Target, the N-terminal domain-containing protein of the bacterial transcription regulator PadR family: MRIESDLMRGAGPTAVLKLLDHRHMYGYELVDALAARTDGVLAMGQSTLYPLLYNLEAKGFIEGAWEKAESGRERKYYRLTATGRKRLADETAQWQRLAGAMKEIGVLPLLAGVMA

Starting nanobody, numbered sequentially along the chain: QVQLQESGGGLVQPGGSLRLSCAASGDISSMDMVGWYRQAPGHQRELVAVKFDEEGNFYTESVKGRFTISRDNARKMVYLQMNSLKPEDTAVYYCNAMKDDDDDDDDDDGHYWGQGTQVTVSS

Here is the predicted structure of the unmutated complex.
Amino acid sequence: MRIESDLMRGAGPTAVLKLLDHRHMYGYELVDALAARTDGVLAMGQSTLYPLLYNLEAKGFIEGAWEKAESGRERKYYRLTATGRKRLADETAQWQRLAGAMKEIGVLPLLAGVMA
Amino acid sequence: QVQLQESGGGLVQPGGSLRLSCAASGDISSMDMVGWYRQAPGHQRELVAVKFDEEGNFYTESVKGRFTISRDNARKMVYLQMNSLKPEDTAVYYCNAMKDDDDDDDDDDGHYWGQGTQVTVSS
């Protein structure tokens, strides 16, 4: 089931920051992880993911480093910065607050329906 | 596989224009994205512009409105039109193409780079 673009615009940056909190990744790894870990719900194509990454880098939330792959060509790996970790914490709190509000008005289940 | 060669750099006064060209050998049309990076002395290589497809472009904030990336697959060319040049634009400019495809396990994946062309904006 596809997420509407407005919701993806809000969720995508947080999901990327969260994935990079675990380890550094290059663009293809992020494409794969977003699809695999969310059963396709937050899947993004390259033309959506790369501008998102470039914007996060420009804001100082992530940083890239060029590393050689086994093929000999370079890949750009991304990782969180200290500012990016602070941003992720703030966004995590906002998502928790939003989820709580959506539970209160009945869009999300309050109790036993919390499971994925 | 793709090989890239830039041209069109040079010395230009502030406010001037240059058009960078990048000739590709091989099938540039199979690349997921094409773009331009630049590197000034003492700085890391930074993204300038990327073209994903007919409608998808990205420009770093400092060049928006002044630079235009374009692509001609039939002629195997990538271009960067640079207008209203500033001293801060002085750098070596690198043409770049990228294929990010894990289906085949990688002979063509990653970034392909040209050798670079110098752009100097000075009075």
């Amino acid at each position: 089931m596809r997420i509407e673009s407005d919701l993806m615009r809000g969720a995508g940056p947080t999901a990327v920051l969260k994935l990079l909190d675990h380890r550094h990744m290059y663009g293809y790894e992020l494409v794969d992880a977003l699809a695999a870990r969310t059963d396709g719900v937050l899947a993004m194509g390259q033309s959506t993911l790369y501008p998102l990454l470039y914007n996060l880098e420009a804001k100082g939330f992530i940083e890239g480093a060029w590393e050689k792959a086994e093929s000999g060509r370079e890949r750009k790996y991304y990782r969180l910065t200290a500012t990016g970790r602070k941003r992720l914490a703030d966004e995590t709190a906002q998502w928790q607050r939003l989820a709580g509000a959506m539970k209160e008005i009945g869009v999300l289940p309050l109790l036993a329906g919390v499971m994925a | 596989q793709v090989q890239l060669q830039e041209s069109g750099g040079g010395l230009v006064q502030p406010g001037g224009s240059l058009r960078l060209s990048c000739a590709a050998s091989g099938d540039i049309s199979s690349m997921d994205m094409v773009g331009w990076y630049r590197q000034a002395p003492g700085h890391q290589r930074e993204l300038v512009a990327v073209k994903f497809d007919e409608e998808g472009n990205f420009y770093t904030e400092s060049v928006k409105g002044r630079f235009t990336i374009s692509r001609d697959n039939a002629r195997k060319m990538v271009y960067l039109q640079m207008n209203s040049l500033k001293p801060e634009d002085t750098a070596v400019y690198y043409c770049n193409a990228m294929k990010d495809d894990d289906d085949d396990d990688d002979d063509d994946d990653g970034h392909y780079w040209g050798q670079g062309t110098q752009v100097t904006v000075s009075s």

All structures and binding effects here are computed predictions, not laboratory measurements.

## Round 1: F52L/D107R

The binder's F52, in CDR2, rests against target S47, Y50 and P51, while D107 in CDR3 makes a backbone hydrogen bond to target R73. Judged against the starting design, the F52L/D107R variant's predicted hold is looser.

L52 reaches only P51, and R107 moves to target Y26 and Y28. The binder's D109 also loses its salt bridge to target R75. Leucine may be too small to replace the ring, though either mutation could be responsible.

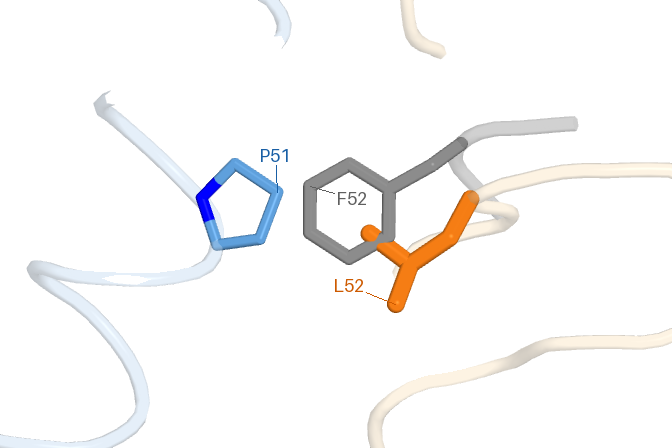
F52L near target P51, with the old side chain gray, the new one orange and target residues blue. Dashes in these pictures mark polar contacts in a single prediction; the text goes by what most predictions agree on, which may be fewer bonds.

## Round 2: E55G/D109P

E55 in CDR2 has no lasting contact. D109 pairs with target R75 and hydrogen-bonds to R73 through its backbone. E55G/D109P makes predicted binding stronger and becomes the running best.

The nanobody shifts, with G55 grazing target S47 and P109 forming a backbone hydrogen bond with target E74. Proline may stiffen the long CDR3 in a useful shape, but its effect is not isolated.

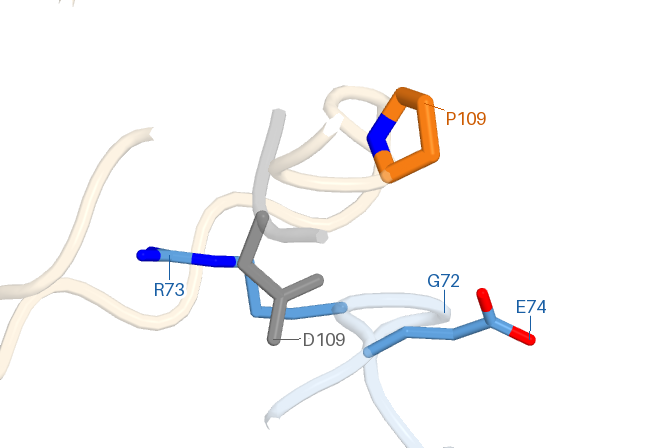
D109P beside target G72, R73 and E74.

## Round 3: F58K/D102W/D104G

F58 in CDR2 covers target P51 and Y54. In CDR3, D102 lies against target Y28 and D104 forms a salt bridge with R75. The prediction for F58K/D102W/D104G is a large regression from the running best.

No reliable pose emerges. Putting a charge on a nonpolar patch and removing a salt bridge are both plausible costs.

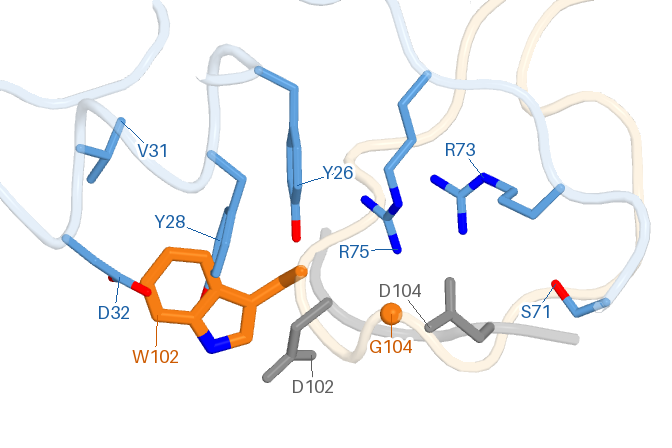
D102W and D104G laid onto the earlier pose, near target Y28, R73 and R75.

## Round 4: F52T/F58W/D101Y

F52 spans target Q46, S47, Y50 and P51, F58 covers P51 and Y54, and D101 pairs with target R73. With F52T/F58W/D101Y, predicted binding goes down sharply.

The variant cannot be placed with confidence. Shrinking one CDR2 side chain while enlarging its neighbor may spoil their fit, and D101's charge is gone too.

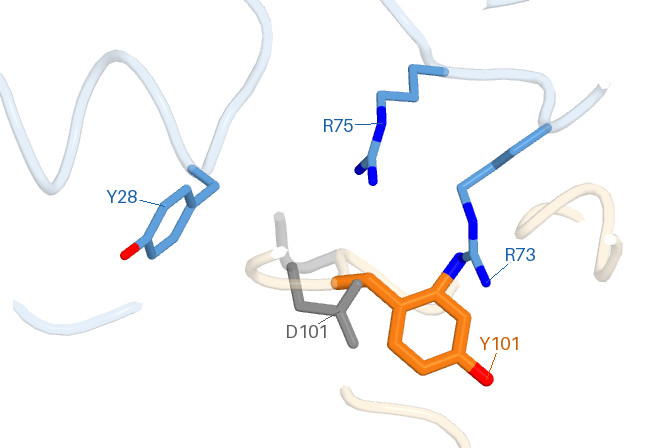
D101Y with target Y28, R73 and R75.

## Round 5: D102S/D103W/D106Q

D102 contacts target Y28, D103 makes backbone hydrogen bonds to R73 and R75, and D106 brushes S71 and G72. For D102S/D103W/D106Q, the model expects binding to fall steeply.

The pose is again uncertain. The loop may need its negative charge near these arginines, or may have no room for tryptophan.

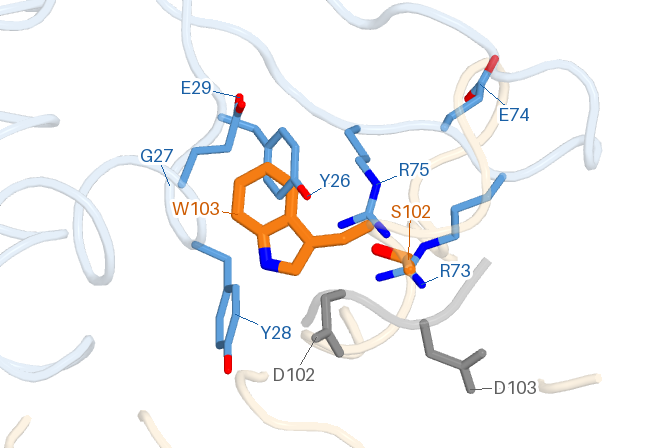
D103W and D102S laid onto the earlier pose, near target Y28, R73 and R75.

## Round 6: G55S/D106S

G55 only grazes target S47, and D106 skims S71 and G72. Predicted binding after G55S/D106S is stronger, and both serines carry forward.

S106 settles against target S71, while S55 makes no lasting contact. A small neutral side chain may suit that spot better, but the contacts explain little of the gain.

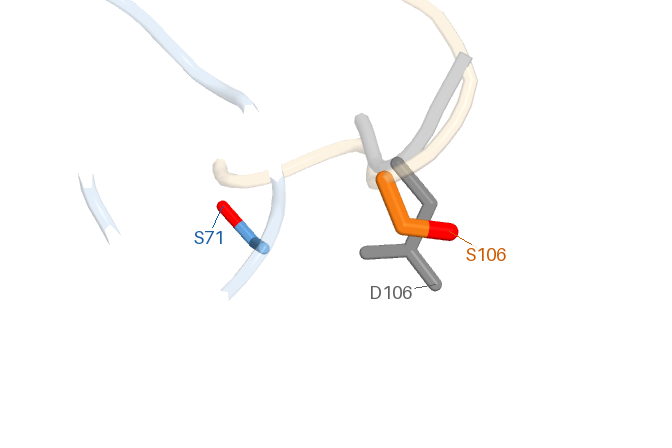
D106S next to target S71.

## Round 7: D101V/S106L/P109L

D101 pairs with target R73, S106 touches S71, and P109 lies along R73 and E74 with backbone hydrogen bonds to both. Against the running best, the D101V/S106L/P109L variant's computed hold is looser.

V101 and L106 lose touch with the target, and L109 reaches target Y28 in a shifted pose. The greasy replacements seem to give up polar contacts for little in return.

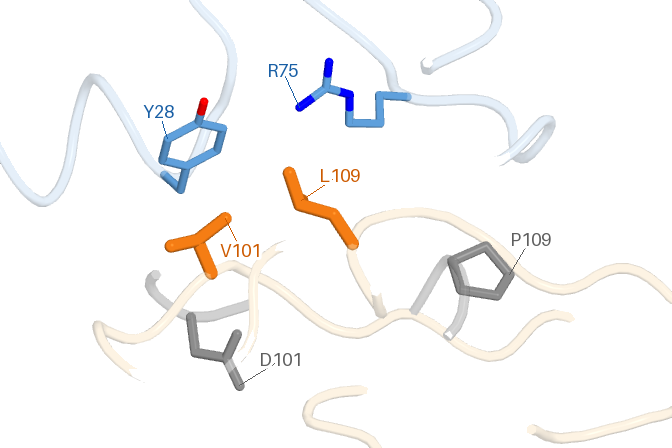
P109L and D101V with target Y28 and R75.

## Round 8: D100Q/D103G/D104Y

D100 sits among target G27, Y28, Q46 and Y50 in a web of hydrogen bonds. D103 bonds through its backbone to target R73 and R75, and D104 pairs with R75. D100Q/D103G/D104Y makes predicted binding much weaker.

There is no trustworthy pose to inspect. The loop sheds considerable negative charge, which probably matters beside the arginines, but no single mutation can be blamed.

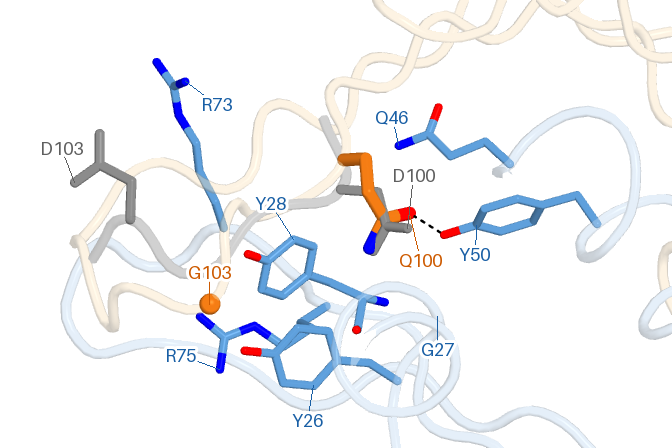
D100Q and D103G among target Y28, Q46, Y50, R73 and R75.

## Round 9: F52Y/D101S/D108G

F52 covers the target helix from Q46 to P51, D101 pairs with R73, and D108 just reaches that same arginine. F52Y/D101S/D108G is predicted to be a large step back from the running best.

The model finds no convincing placement. Every replacement of D101 so far accompanies a loss, hinting that its salt bridge matters in this pose, although it never changes alone.

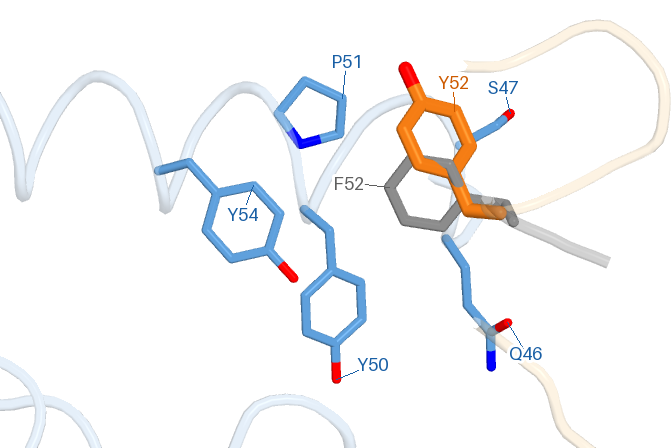
F52Y facing target Q46, S47, Y50, P51 and Y54.

## Round 10: D105Q/D107S

Both aspartates make only glancing contact with target S71. With D105Q/D107S, computed binding drops a long way.

Q105 has no steady partner, and S107 brushes target R73 and R75. The pose shifts, breaking the backbone bond from binder K99 to target R73. The old contacts hardly explain so large a loss, so these aspartates may act through overall charge or loop shape.

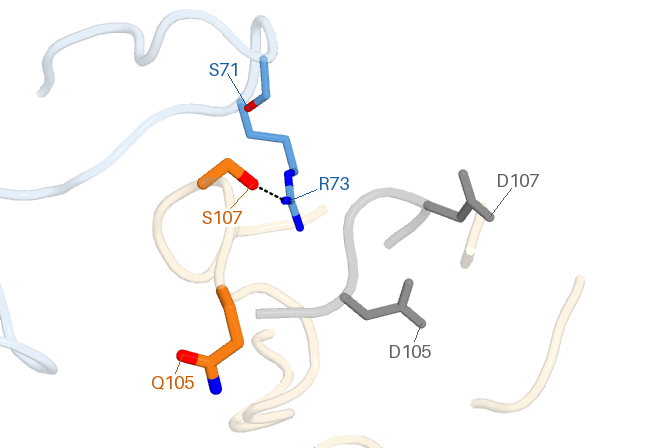
D107S and D105Q near target S71 and R73.

## Round 11: F58Y/D108Y/H111K

F58 lies over target P51 and Y54, and D108 grazes R73. H111, late in CDR3, leans on target W66 and hydrogen-bonds to E74. For F58Y/D108Y/H111K, the model expects binding to fall.

In a shifted pose, Y58 keeps the same partners and Y108 meets target Y50. K111 leaves W66 for target R73. Trading ring contact for a positive charge beside an arginine is a plausible cost.

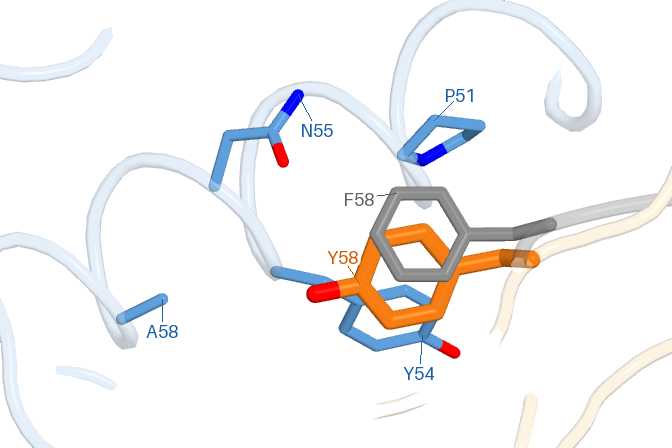
F58Y with target P51, Y54, N55 and A58.

## Round 12: G56I/F58I/H111Y

G56 in CDR2 has no steady partner, F58 covers target P51 and Y54, and H111 touches W66 and E74. Predicted binding after G56I/F58I/H111Y is stronger, making this the running best.

The nanobody repositions. I56 grazes target P51, I58 adds N55 to its position's contacts, and Y111 lies against W66 and K76. Framework Y37 also hydrogen-bonds to target K76. A branched side chain may fit the helix better, and tyrosine offers W66 a broader ring, but the credit is shared.

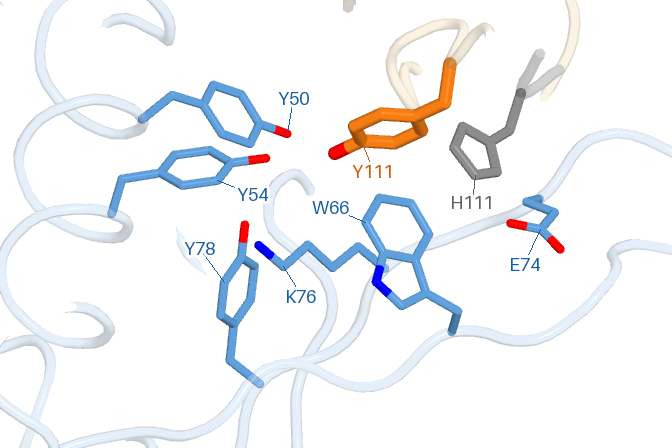
H111Y near target W66, E74 and K76.

## Round 13: V50Y/I58F/P109E

The binder's V50 touches target Y54, I58 covers P51, Y54 and N55, and P109 contacts target Y50 and R73. Compared with the running best, the V50Y/I58F/P109E variant's predicted hold is far looser.

The new tyrosine still meets Y54, but F58 slides to target N55 and A58, and framework L47 loses target E57 and A58. E109 hydrogen-bonds to target G27, Y28 and Y50, evidently without compensating. The larger CDR2 side chains may push the binder out of register.

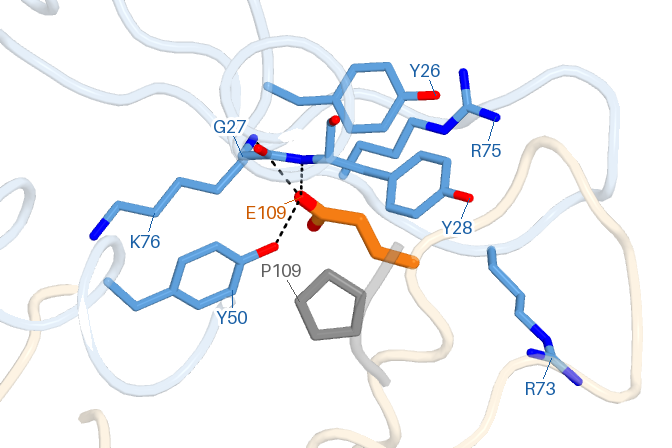
P109E among target Y26, G27, Y28 and Y50.

## Round 14: D53S/D100F/G110D

D53 in CDR2 makes no lasting contact. D100 now touches only target Q46, and G110 skims R73. D53S/D100F/G110D makes predicted binding stronger, and all of these mutations are kept.

S53 remains unengaged, while F100 spreads across target Q46, S47 and Y50. Both D110 and D107 form salt bridges with target R73. With D100's earlier hydrogen bonds already gone, a ring probably uses that surface better, and the new acid suits the arginine.

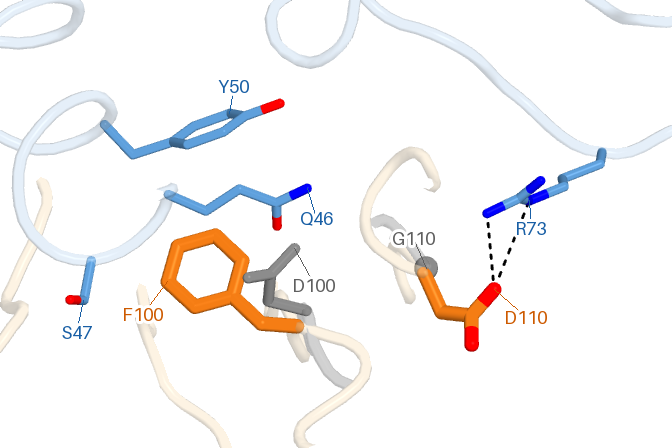
D100F and G110D with target Q46, S47, Y50 and R73.

## Round 15: F52Y/D105L/D108E

F52 rests on target Y50, P51 and Y54, and D105 brushes Q46. D108 touches target Y28, bonds to R73 through its backbone and pairs with R75. F52Y/D105L/D108E is a predicted regression from the running best.

Y52 retains only P51, and L105 finds target V31 and G45. E108 stays against Y28 and R75 but loses the salt bridge and backbone bond. Even these conservative swaps at 52 and 108 appear to upset a close fit.

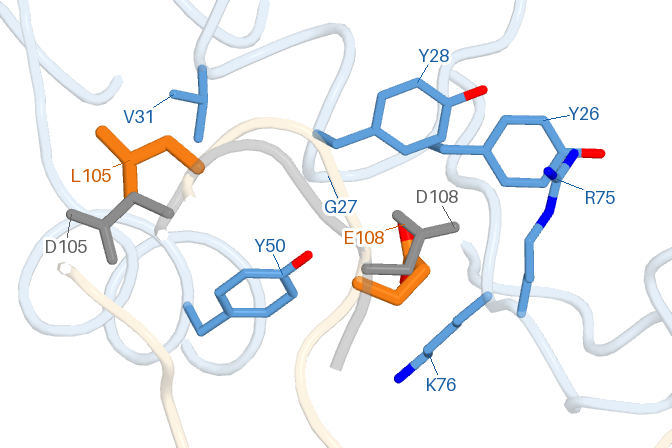
D108E and D105L near target Y28, V31 and R75.

## Round 16: M33A/S106D/D107E

M33 in CDR1 touches target Y54 and S106 grazes Y28. D107 pairs with target R73 and makes a backbone bond to Q46. With M33A/S106D/D107E, predicted binding stays about level, and the running best stands.

A33 loses contact, D106 approaches the like charge of target D32, and E107 only skims Y28 and Q46. The binder's M98 picks up target Y54, which may offset some of these apparent costs.

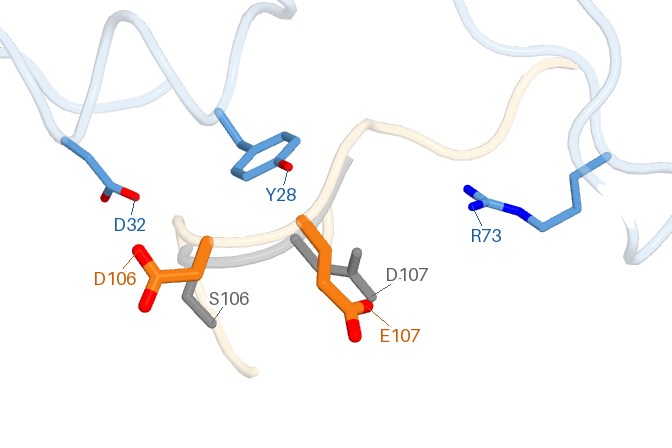
D107E and S106D near target Y28, D32 and R73.

## Round 17: Y59L/P109A

Y59 in CDR2 lightly touches target A58, while P109 rests on target Y50 and bonds to R73 through its backbone. For Y59L/P109A, the model expects binding to hold roughly steady, so neither mutation is kept.

L59 still grazes A58, and A109 only brushes Y50 and R73. Binder T60 gains contact with target A58, while D107 loses its salt bridge. Proline thus seems dispensable here, and a compact side chain may be enough.

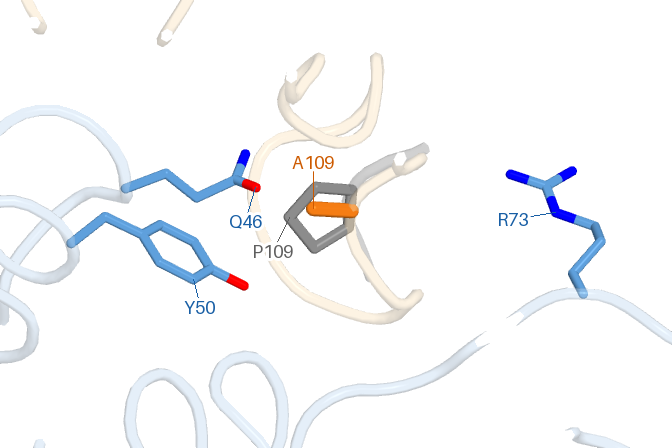
P109A with target Q46, Y50 and R73.

## What the target wants

The best design comes from round 14 and is predicted to bind far better than the start. It carries D53S/E55S/G56I/F58I/D100F/D106S/D109P/G110D/H111Y.

Final sequence: QVQLQESGGGLVQPGGSLRLSCAASGDISSMDMVGWYRQAPGHQRELVAVKFSESINIYTESVKGRFTISRDNARKMVYLQMNSLKPEDTAVYYCNAMKFDDDDDSDDPDYYWGQGTQVTVSS

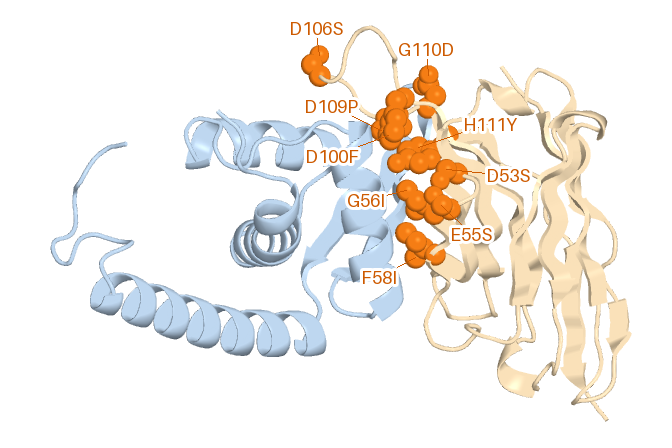
The final complex, with the target pale blue, the binder pale orange and side chains that differ from the start as orange spheres.

The predictions favor a close, nonpolar cover over the target helix bearing Y50, P51 and Y54. The binder supplies it with phenylalanine at 52 and 100 and isoleucine at 58, supported by L47, V50 and M98. Around target W66, they favor aromatic side chains at binder positions 37, 111 and 113, with framework R45 pairing with target E74.

Target R73 and R75 are best met by an acidic CDR3. In the final model, D107, D108 and D110 make the salt bridges, alongside a compact residue at 109.

The predictions discourage replacing F52, crowding positions 50 and 58, putting lysine at 58 or 111, and stripping aspartates from 101 to 105, even where their contacts look slight. Because every round changes several residues, these preferences are inferences from combinations.